Tuning a nanobody against a small ubiquitin-related modifier

The target, a small ubiquitin-related modifier (SUMO) from Euechinoidea: MTTEHKEVKPSNEHVQLKVTGDDGSTISFKIRRRTKLAKLMDAYREKQGLRGQLRFRYDGQPVNEDDTPESLEMEDEDQLEAYQEQTGGRG

The starting nanobody: QVQLQESGGGLVQAGGSLRLSCATSTHTSSLYSLAWFRQAPGKEREFVAVLYVSVGYTDYANSVKNRFTISRDNAKNTVYLQMNSLKPEDTAVYYCAARLRPGYSVLSYRFYNWGQGTQVTVSS

This is the structural model for those sequences.
């Protein structure tokens, strides 16, 4: 048994992810581990009616268009944060 | 290019249920989103429900939330709208719509391929 090496779930397996907006609301998605997170981010932007000025973070790090749940080692019920590009306003 | 054909419309009494079907010419798994819209006489076409295919997320207009359910059957290349607790206000022509690519919003109508529509009439 190689517990230190490649206990990676199959790439076609789904993971349930939560996106929390800056208003505290949460939306859940069910996405295959190899699906680009761009698809999740685009769906969230469409639901919010925004022009794509939203940014996303996972574990404090920016989420890029080509990232996948697999590449970021996401697990079921993990959470992403969505926020406006100018969050915090003009200070 | 996706061709869409709705069926299942008809006359139903208030409080009743109806399920609309929409056959797509393309595998539903290859689509970005599937949606239902409706248009009552003298009114603009309005959003009813959307399904974002690869991310398993659905959303609904407030007026139909908890009464309508959008779903799909991959084996049949079909999208459904289950309509429960129907009200006379739900009377409209219902249109199936599909999109291959993201738009700026669910209301960006120019990016959808549209069906011909099916009439739903809810009587008192």
């Amino acid at each position: 048994m190689t517990t230190e090496h490649k206990e990676v779930k199959p790439s076609n397996e789904h993971v349930q992810l939560k996106v929390t907006g800056d208003d505290g609301s949460t939306i859940s998605f069910k996405i295959r581990r190899r699906t680009k997170l761009a698809k999740l981010m685009d769906a969230y932007r469409e639901k919010q009616g925004l022009r794509g000025q939203l940014r996303f973070r996972y574990d404090g790090q920016p989420v890029n268009e080509d990232d996948t749940p697999e590449s970021l080692e996401m697990e079921d019920e993990d959470q992403l944060e969505a926020y406006q590009e100018q969050t915090g306003g003009r200070g | 290019q996706v061709q869409l054909q709705e069926s299942g419309g008809g006359l139903v009494q208030a409080g009743g249920s109806l399920r609309l079907s929409c056959a797509t010419s393309t595998h539903t798994s290859s689509l970005y989103s599937l949606a239902w819209f409706r248009q009552a006489p003298g009114k603009e076409r309005e959003f009813v429900a959307v399904l974002y295919v690869s991310v398993g997320y659905t959303d609904y207009a407030n007026s139909v939330k908890n009464r309508f359910t959008i779903s799909r059957d991959n084996a049949k290349n079909t999208v459904y709208l289950q309509m429960n607790s129907l009200k006379p206000e739900d009377t409209a022509v219902y249109y199936c719509a599909a999109r291959l690519r993201p738009g700026y919003s669910v209301l960006s109508y120019r990016f959808y391929n549209w069906g011909q529509g099916t009439q739903v009439t809810v009587s008192s």

The site on the target lay where a strand, including I27, F29, K30 and I31, ran beside a helix carrying K39, L40, D42, A43, E46 and K47. It combined a hydrophobic patch with charges of both signs. The nanobody met it with residues from all three CDR loops. Both chains are numbered sequentially, without an antibody numbering scheme, and every swap below is in the binder. All structures and effects on binding came from computational prediction, and none was measured at the bench.

The starting design served as the running best for trial 1, G56A+Y57H+R99D. In CDR2, G56 made a backbone hydrogen bond with target K30, and Y57 lay against target I27, F29 and K47. In CDR3, R99 formed a salt bridge with target E46. Predicted affinity was lower, and the variant could not be placed reliably. A more polar ring at 57 or an acid facing E46 might have been responsible, but the swaps were not separated.

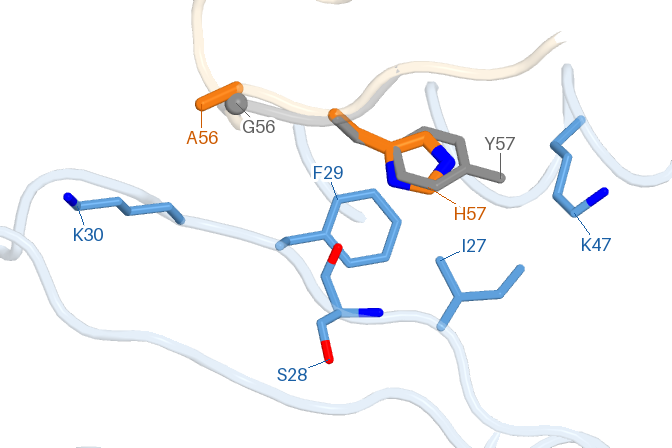
Y57H and G56A overlaid on the earlier pose near target I27, F29, K30 and K47, with old side chains gray, new ones orange and target residues blue. Each close-up shows one of several predicted models, with close polar atoms joined by dashes; the text counts only contacts that most of the models share.

Trial 2 was Y52P+Y104G+S105K. Y52, in CDR2, rested on target A43 and E46 and hydrogen-bonded to E46. In CDR3, Y104 and S105 only brushed E46, with Y104 also grazing target G49 and L50. The variant was a poorer predicted binder with no dependable binding mode. Losing the ring at 52 was a plausible cause, since the other positions had offered little contact.

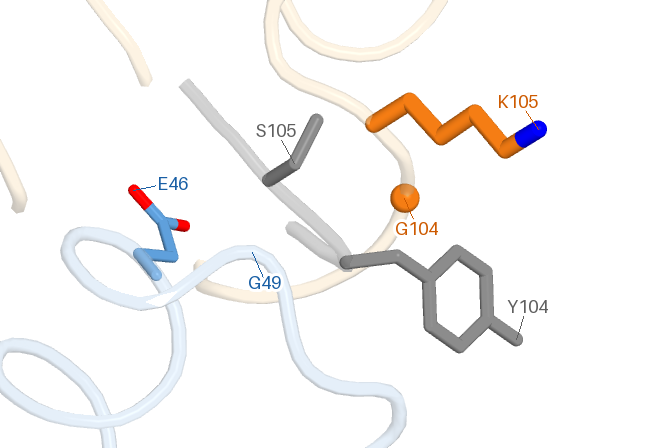
Y104G and S105K on the earlier pose, near target E46 and G49.

Trial 3 made Y32R+S54R. Y32, in CDR1, hydrogen-bonded to the backbone of target A43 and leaned on E46, while S54, in CDR2, skimmed target K30 through R32, T35 and K39. Predicted affinity fell, and the complex was uncertain. Either arginine could have been at fault, though the one at 54 would have faced an already positive surface.

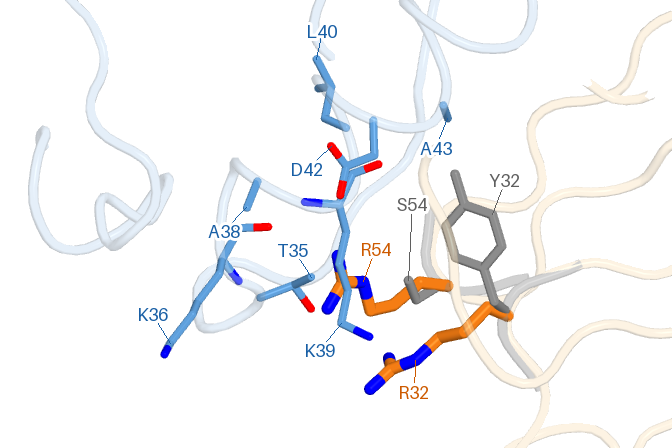
S54R and Y32R superimposed on the earlier pose, by target T35, K39, D42 and A43.

Trial 4 combined S54D+V55G+G103D. Beside the lightly engaged S54, V55 nestled against target F29, I31, K39 and L40 and shared a backbone hydrogen bond with K30. The backbone of G103 bonded to target E46. This was a poorer predicted binder, without a trustworthy pose. Glycine at 55 may have left the hydrophobic patch unfilled, and an acid at 103 may have repelled E46.

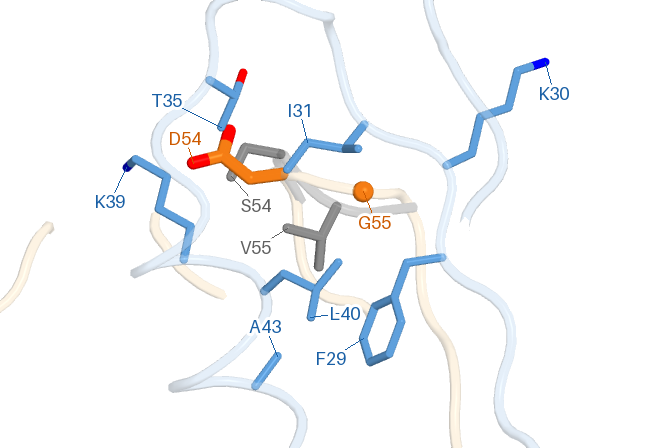
V55G and S54D on the earlier pose, with target F29, I31, K39 and L40.

Trial 5 changed the valine on that patch alone, with V55K. Predicted affinity was lower, and no convincing complex emerged. Lysine is long and charged, so it probably fitted badly among the target's F29, I31 and L40, with the like charge of K39 close by.

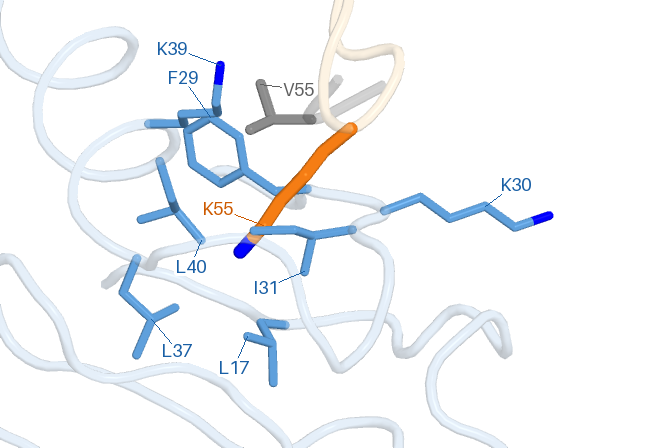
V55K overlaid on the earlier pose, among target F29, I31, K39 and L40.

In trial 6, P102S replaced a CDR3 proline that rested against target D42. The result was a poorer predicted binder whose position was unresolved. Proline restrains a loop, and in this setting that restraint may have mattered, although the contacts did not establish a cause.

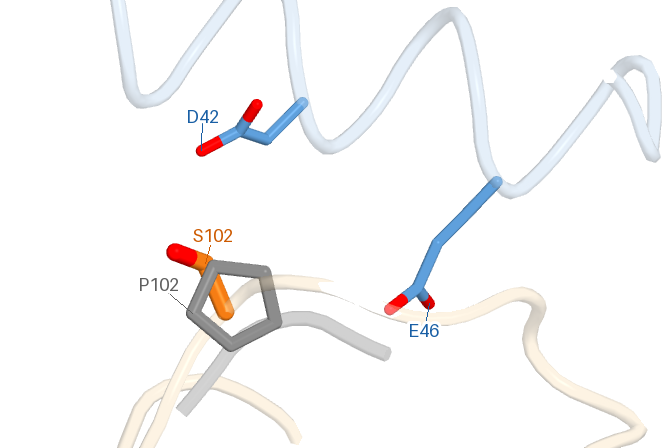
P102S on the earlier pose, beside target D42 and E46.

Trial 7 was D59N, at a CDR2 aspartate that lay against target K47 and formed a salt bridge with it. Predicted affinity dropped, leaving no reliable pose. Asparagine keeps nearly the same shape but carries no charge, which suggested that the attraction to K47 was what counted.

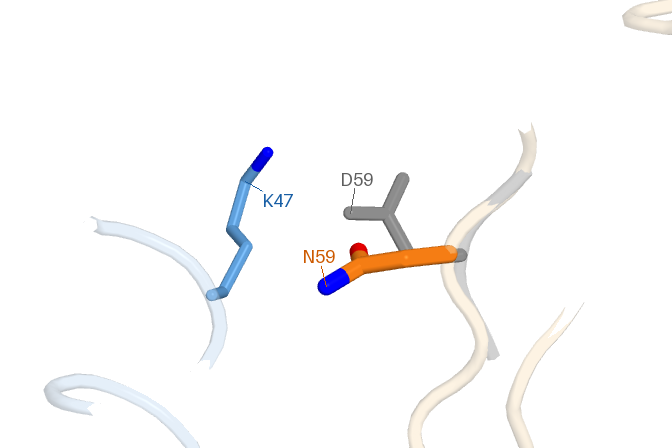
D59N superimposed on the earlier pose, next to target K47.

Trial 8 paired Y52R+S108D. Y52 sat on target A43 and E46, whereas S108, in CDR3, had no lasting contact with the target. The variant was a poorer predicted binder and could not be positioned with confidence. Arginine might in principle pair with E46, but it probably made a poor substitute for the ring over A43. An indirect effect of S108D remained possible.

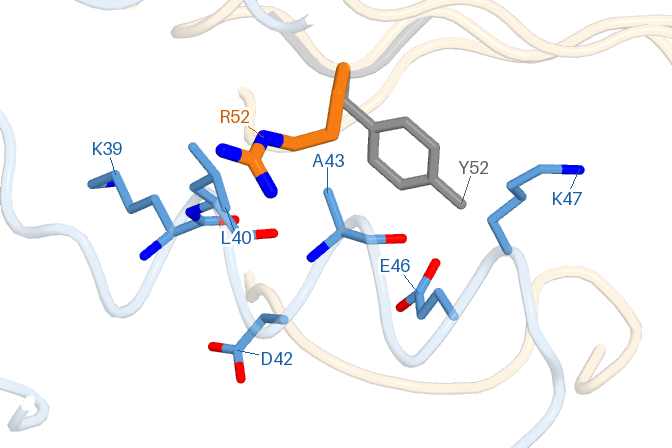
Y52R on the earlier pose, facing target A43, E46 and K47.

Trial 9 made Y32K+Y52K+S105Q, replacing both tyrosines that touched target A43 and E46, along with the serine at the edge of E46. Predicted affinity was lower, and the binding mode was unclear. Flexible lysines presumably could not cover the helix as the rings had, despite the acids nearby.

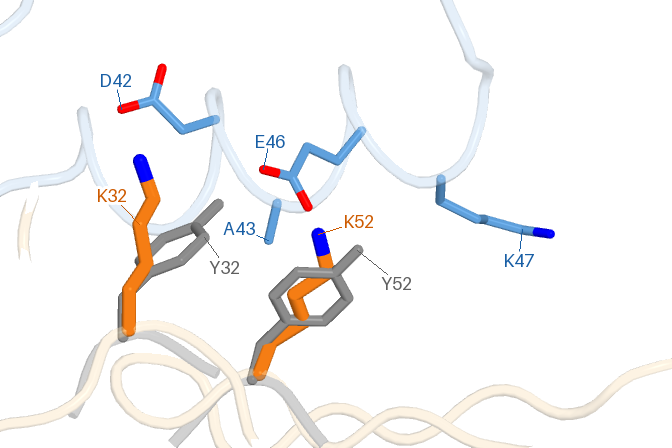
Y32K and Y52K overlaid on the earlier pose, near target D42, A43, E46 and K47.

Trial 10 was Y52H+P102V+G103P. All three old residues met the target helix: Y52 at A43 and E46, P102 at D42, and G103 at E46. A poorer predicted binder resulted, with no credible pose. Histidine offers a smaller ring, and proline has no backbone NH to donate to E46, so several explanations were open.

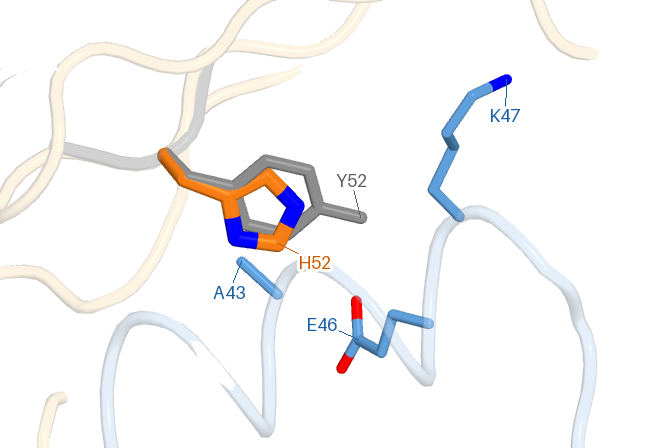
Y52H on the earlier pose, with target A43, E46 and K47.

Trial 11 used Y52I alone, removing the ring that lay on target A43 and bonded to E46. Predicted affinity declined, and the placement was again doubtful. Hydrophobic character alone was apparently insufficient, since isoleucine supplies neither a flat face nor a side-chain hydrogen bond.

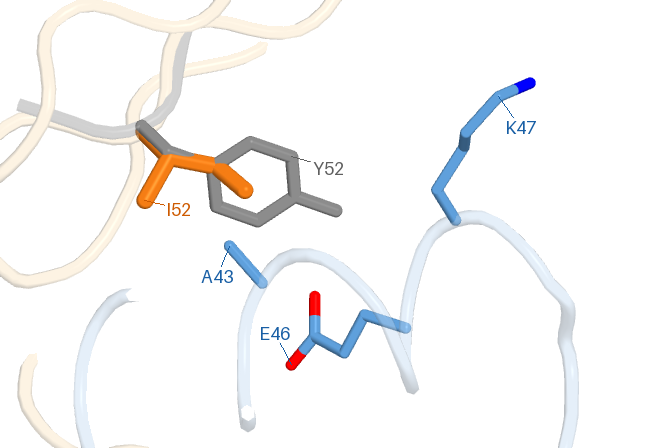
Y52I superimposed on the earlier pose, by target A43, E46 and K47.

Trial 12 combined Y32F+G56N+P102S. Y32 had bonded to the backbone of target A43 and touched E46, G56 had paired with the K30 backbone, and P102 had rested on D42. Predicted affinity was higher, and this variant became the running best. F32 gave up the hydrogen bond but lay across target D42, A43 and E46. N56 bonded to the K30 backbone and pressed against that residue, S102 added a hydrogen bond to D42, and the unchanged S54 settled against target K39. Because P102S alone had lowered predicted affinity, its effect seemed to depend on its companions. No single swap could be credited.

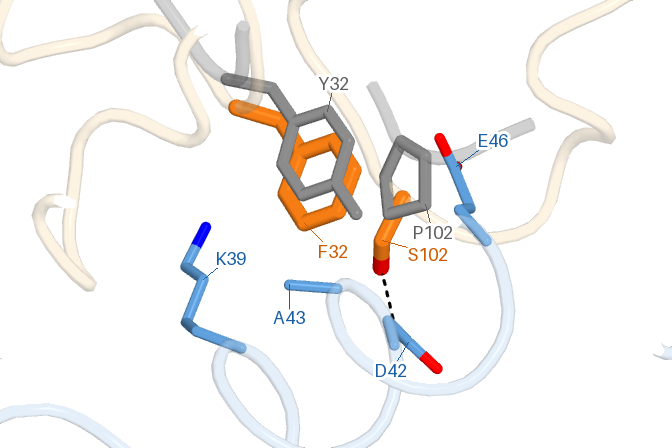
Y32F and P102S beside target K39, D42, A43 and E46.

Trial 13 added V55Y+Y57F to that design. V55 occupied the patch around target F29 and L40, and Y57 lay on I27, F29 and K47. Predicted affinity was far lower, with no reliable complex. Y57F removed only a hydroxyl, so the likelier cause was a tyrosine too bulky for the space that valine had filled.

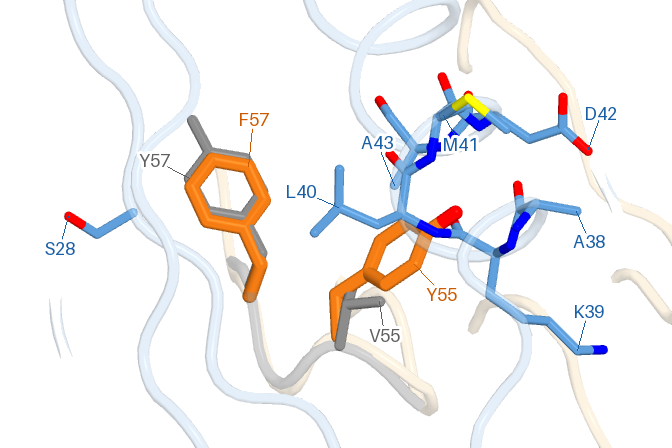
V55Y and Y57F on the earlier pose, near target S28, K39, L40 and A43.

Trial 14 was N56D+Y57F, changing the asparagine bonded to target K30 and the same tyrosine. Predicted affinity was about the same, and the running best was retained. F57 kept its contacts with target I27, F29 and K47, whereas D56 only grazed K30. The hydroxyl at 57 thus appeared dispensable, which strengthened the case against V55Y in trial 13.

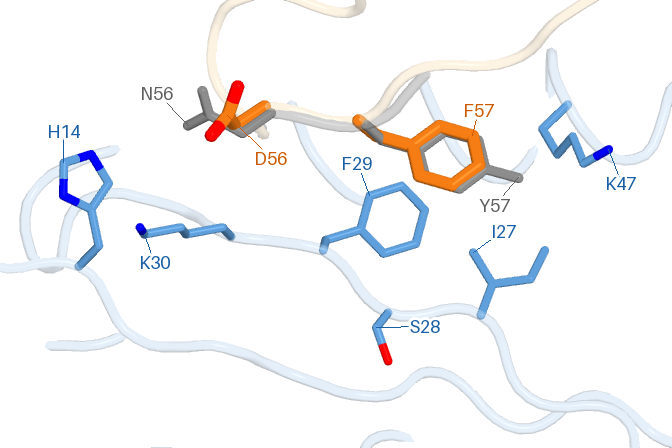
Y57F and N56D with target I27, F29, K30 and K47.

Trial 15 made S54D alone, at the serine now resting on target K39. It gave a better predicted binder and was carried forward. D54 formed a salt bridge with K39 and also touched target T35, so charge pairing was the likely source of the gain. The same swap had appeared in trial 4, where V55G, G103D or the different background may have masked its value.

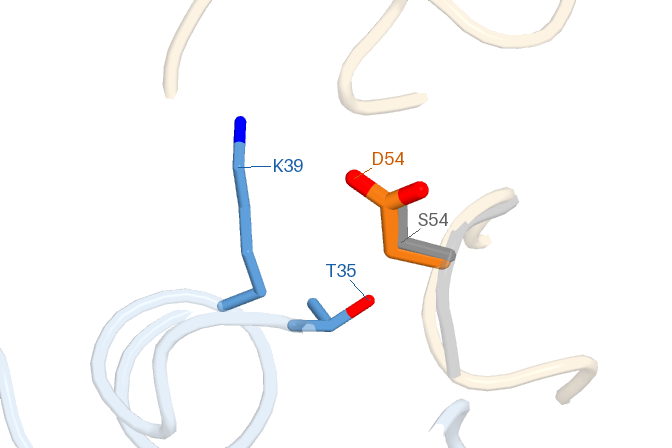
S54D next to target T35 and K39.

Trial 16 tried G103M+Y104W. The G103 backbone bonded to target E46, and Y104 by now leaned on target R51. Predicted affinity was essentially unchanged, and neither swap was kept. M103 preserved the backbone bond and W104 stayed on R51, while the binder's F32 lost touch with E46. The added bulk seemed to find nothing new to grip.

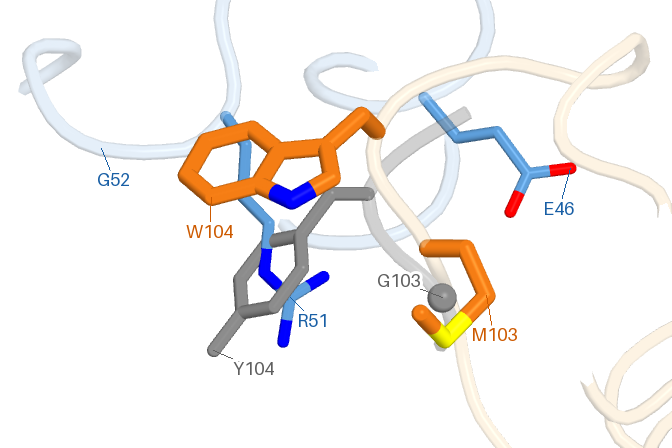
Y104W and G103M near target E46, R51 and G52.

Trial 17 was Y52W+L100S. Y52 still sat on target A43 and bonded to E46, and L100, in CDR3, made no consistent target contact. Predicted affinity was far higher, making this the running best. W52 kept the contacts with A43 and E46, including the hydrogen bond, and extended to target K47. The binder's F32 gained contact with K39, although its R99 lost the salt bridge to E46. Tryptophan offers a broader ring while retaining a hydrogen-bond donor, which could explain the gain. S100 stayed clear of the target, but an effect on loop shape could not be excluded.

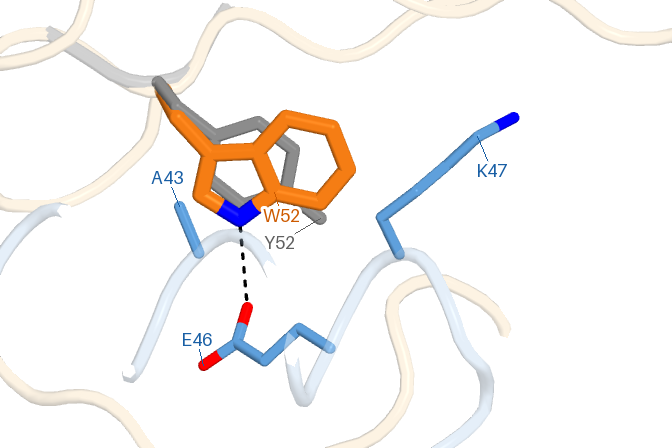
Y52W against target A43, E46 and K47.

Trial 18 made W52R+D54S+S102P. W52 spanned target A43, E46 and K47, D54 paired with K39, and S102 hydrogen-bonded to D42. The variant was a far poorer predicted binder with no dependable pose. It gave up the ring, the acid and the hydroxyl together, so the loss could not be apportioned, though it agreed with trials 8 and 15.

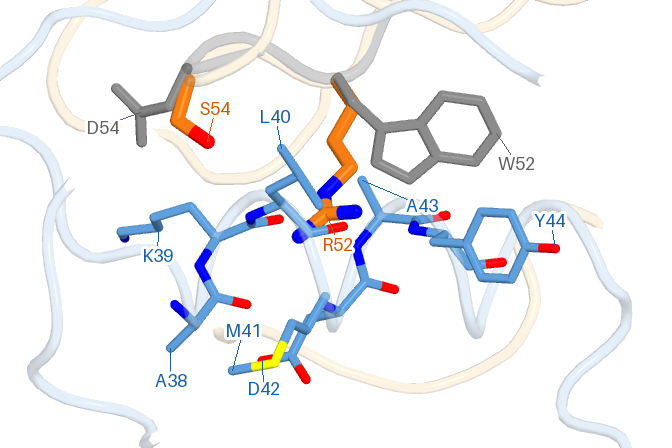
W52R and D54S overlaid on the earlier pose, by target K39, D42, A43 and Y44.

The best design overall came from trial 17 and carried Y32F+Y52W+S54D+G56N+L100S+P102S. Its modelled interface was confident, and its predicted affinity was far higher than that of the starting nanobody.

Its sequence: QVQLQESGGGLVQAGGSLRLSCATSTHTSSLFSLAWFRQAPGKEREFVAVLWVDVNYTDYANSVKNRFTISRDNAKNTVYLQMNSLKPEDTAVYYCAARSRSGYSVLSYRFYNWGQGTQVTVSS

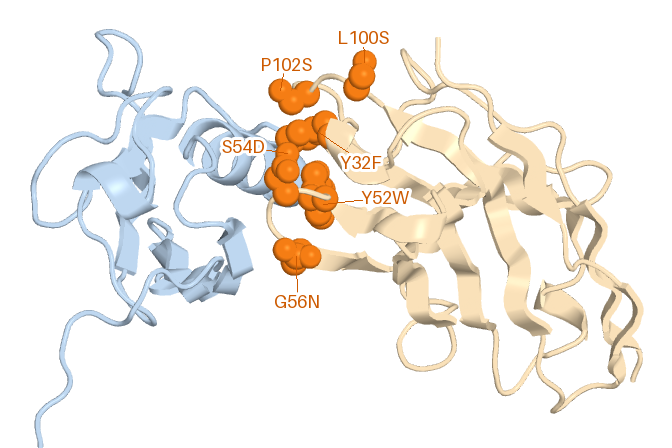
The whole final complex, with the target pale blue, the binder pale orange and side chains that differ from the start as orange spheres.

For this target, the predictions favored an interface centered on CDR2. Binder position 52 wanted a broad aromatic ring over target A43 that could also hydrogen-bond to E46, and the best design used tryptophan. Position 55 suited a compact hydrophobe, valine, against target F29 and L40, with its backbone paired to K30. Position 57 accepted tyrosine or, apparently, phenylalanine over target I27 and F29. Aspartates at 54 and 59 answered target K39 and K47, and each was supported by a single-swap trial. Around this core, phenylalanine at 32 on the helix, asparagine at 56 by K30 and serine at 102 by D42 were favored as a set, while the backbone at 103 kept its bond to E46.

The predictions argued against charge or bulk at 55, smaller or nonaromatic residues at 52, and loss of the acid at 59. Basic residues at 32 or 54, and proline or aspartate at 103, appeared only in poorer predicted binders, though always alongside other swaps. Overall, they favored rings laid against the helix, a snug fit on the hydrophobic patch, and acids placed opposite the target's K39 and K47.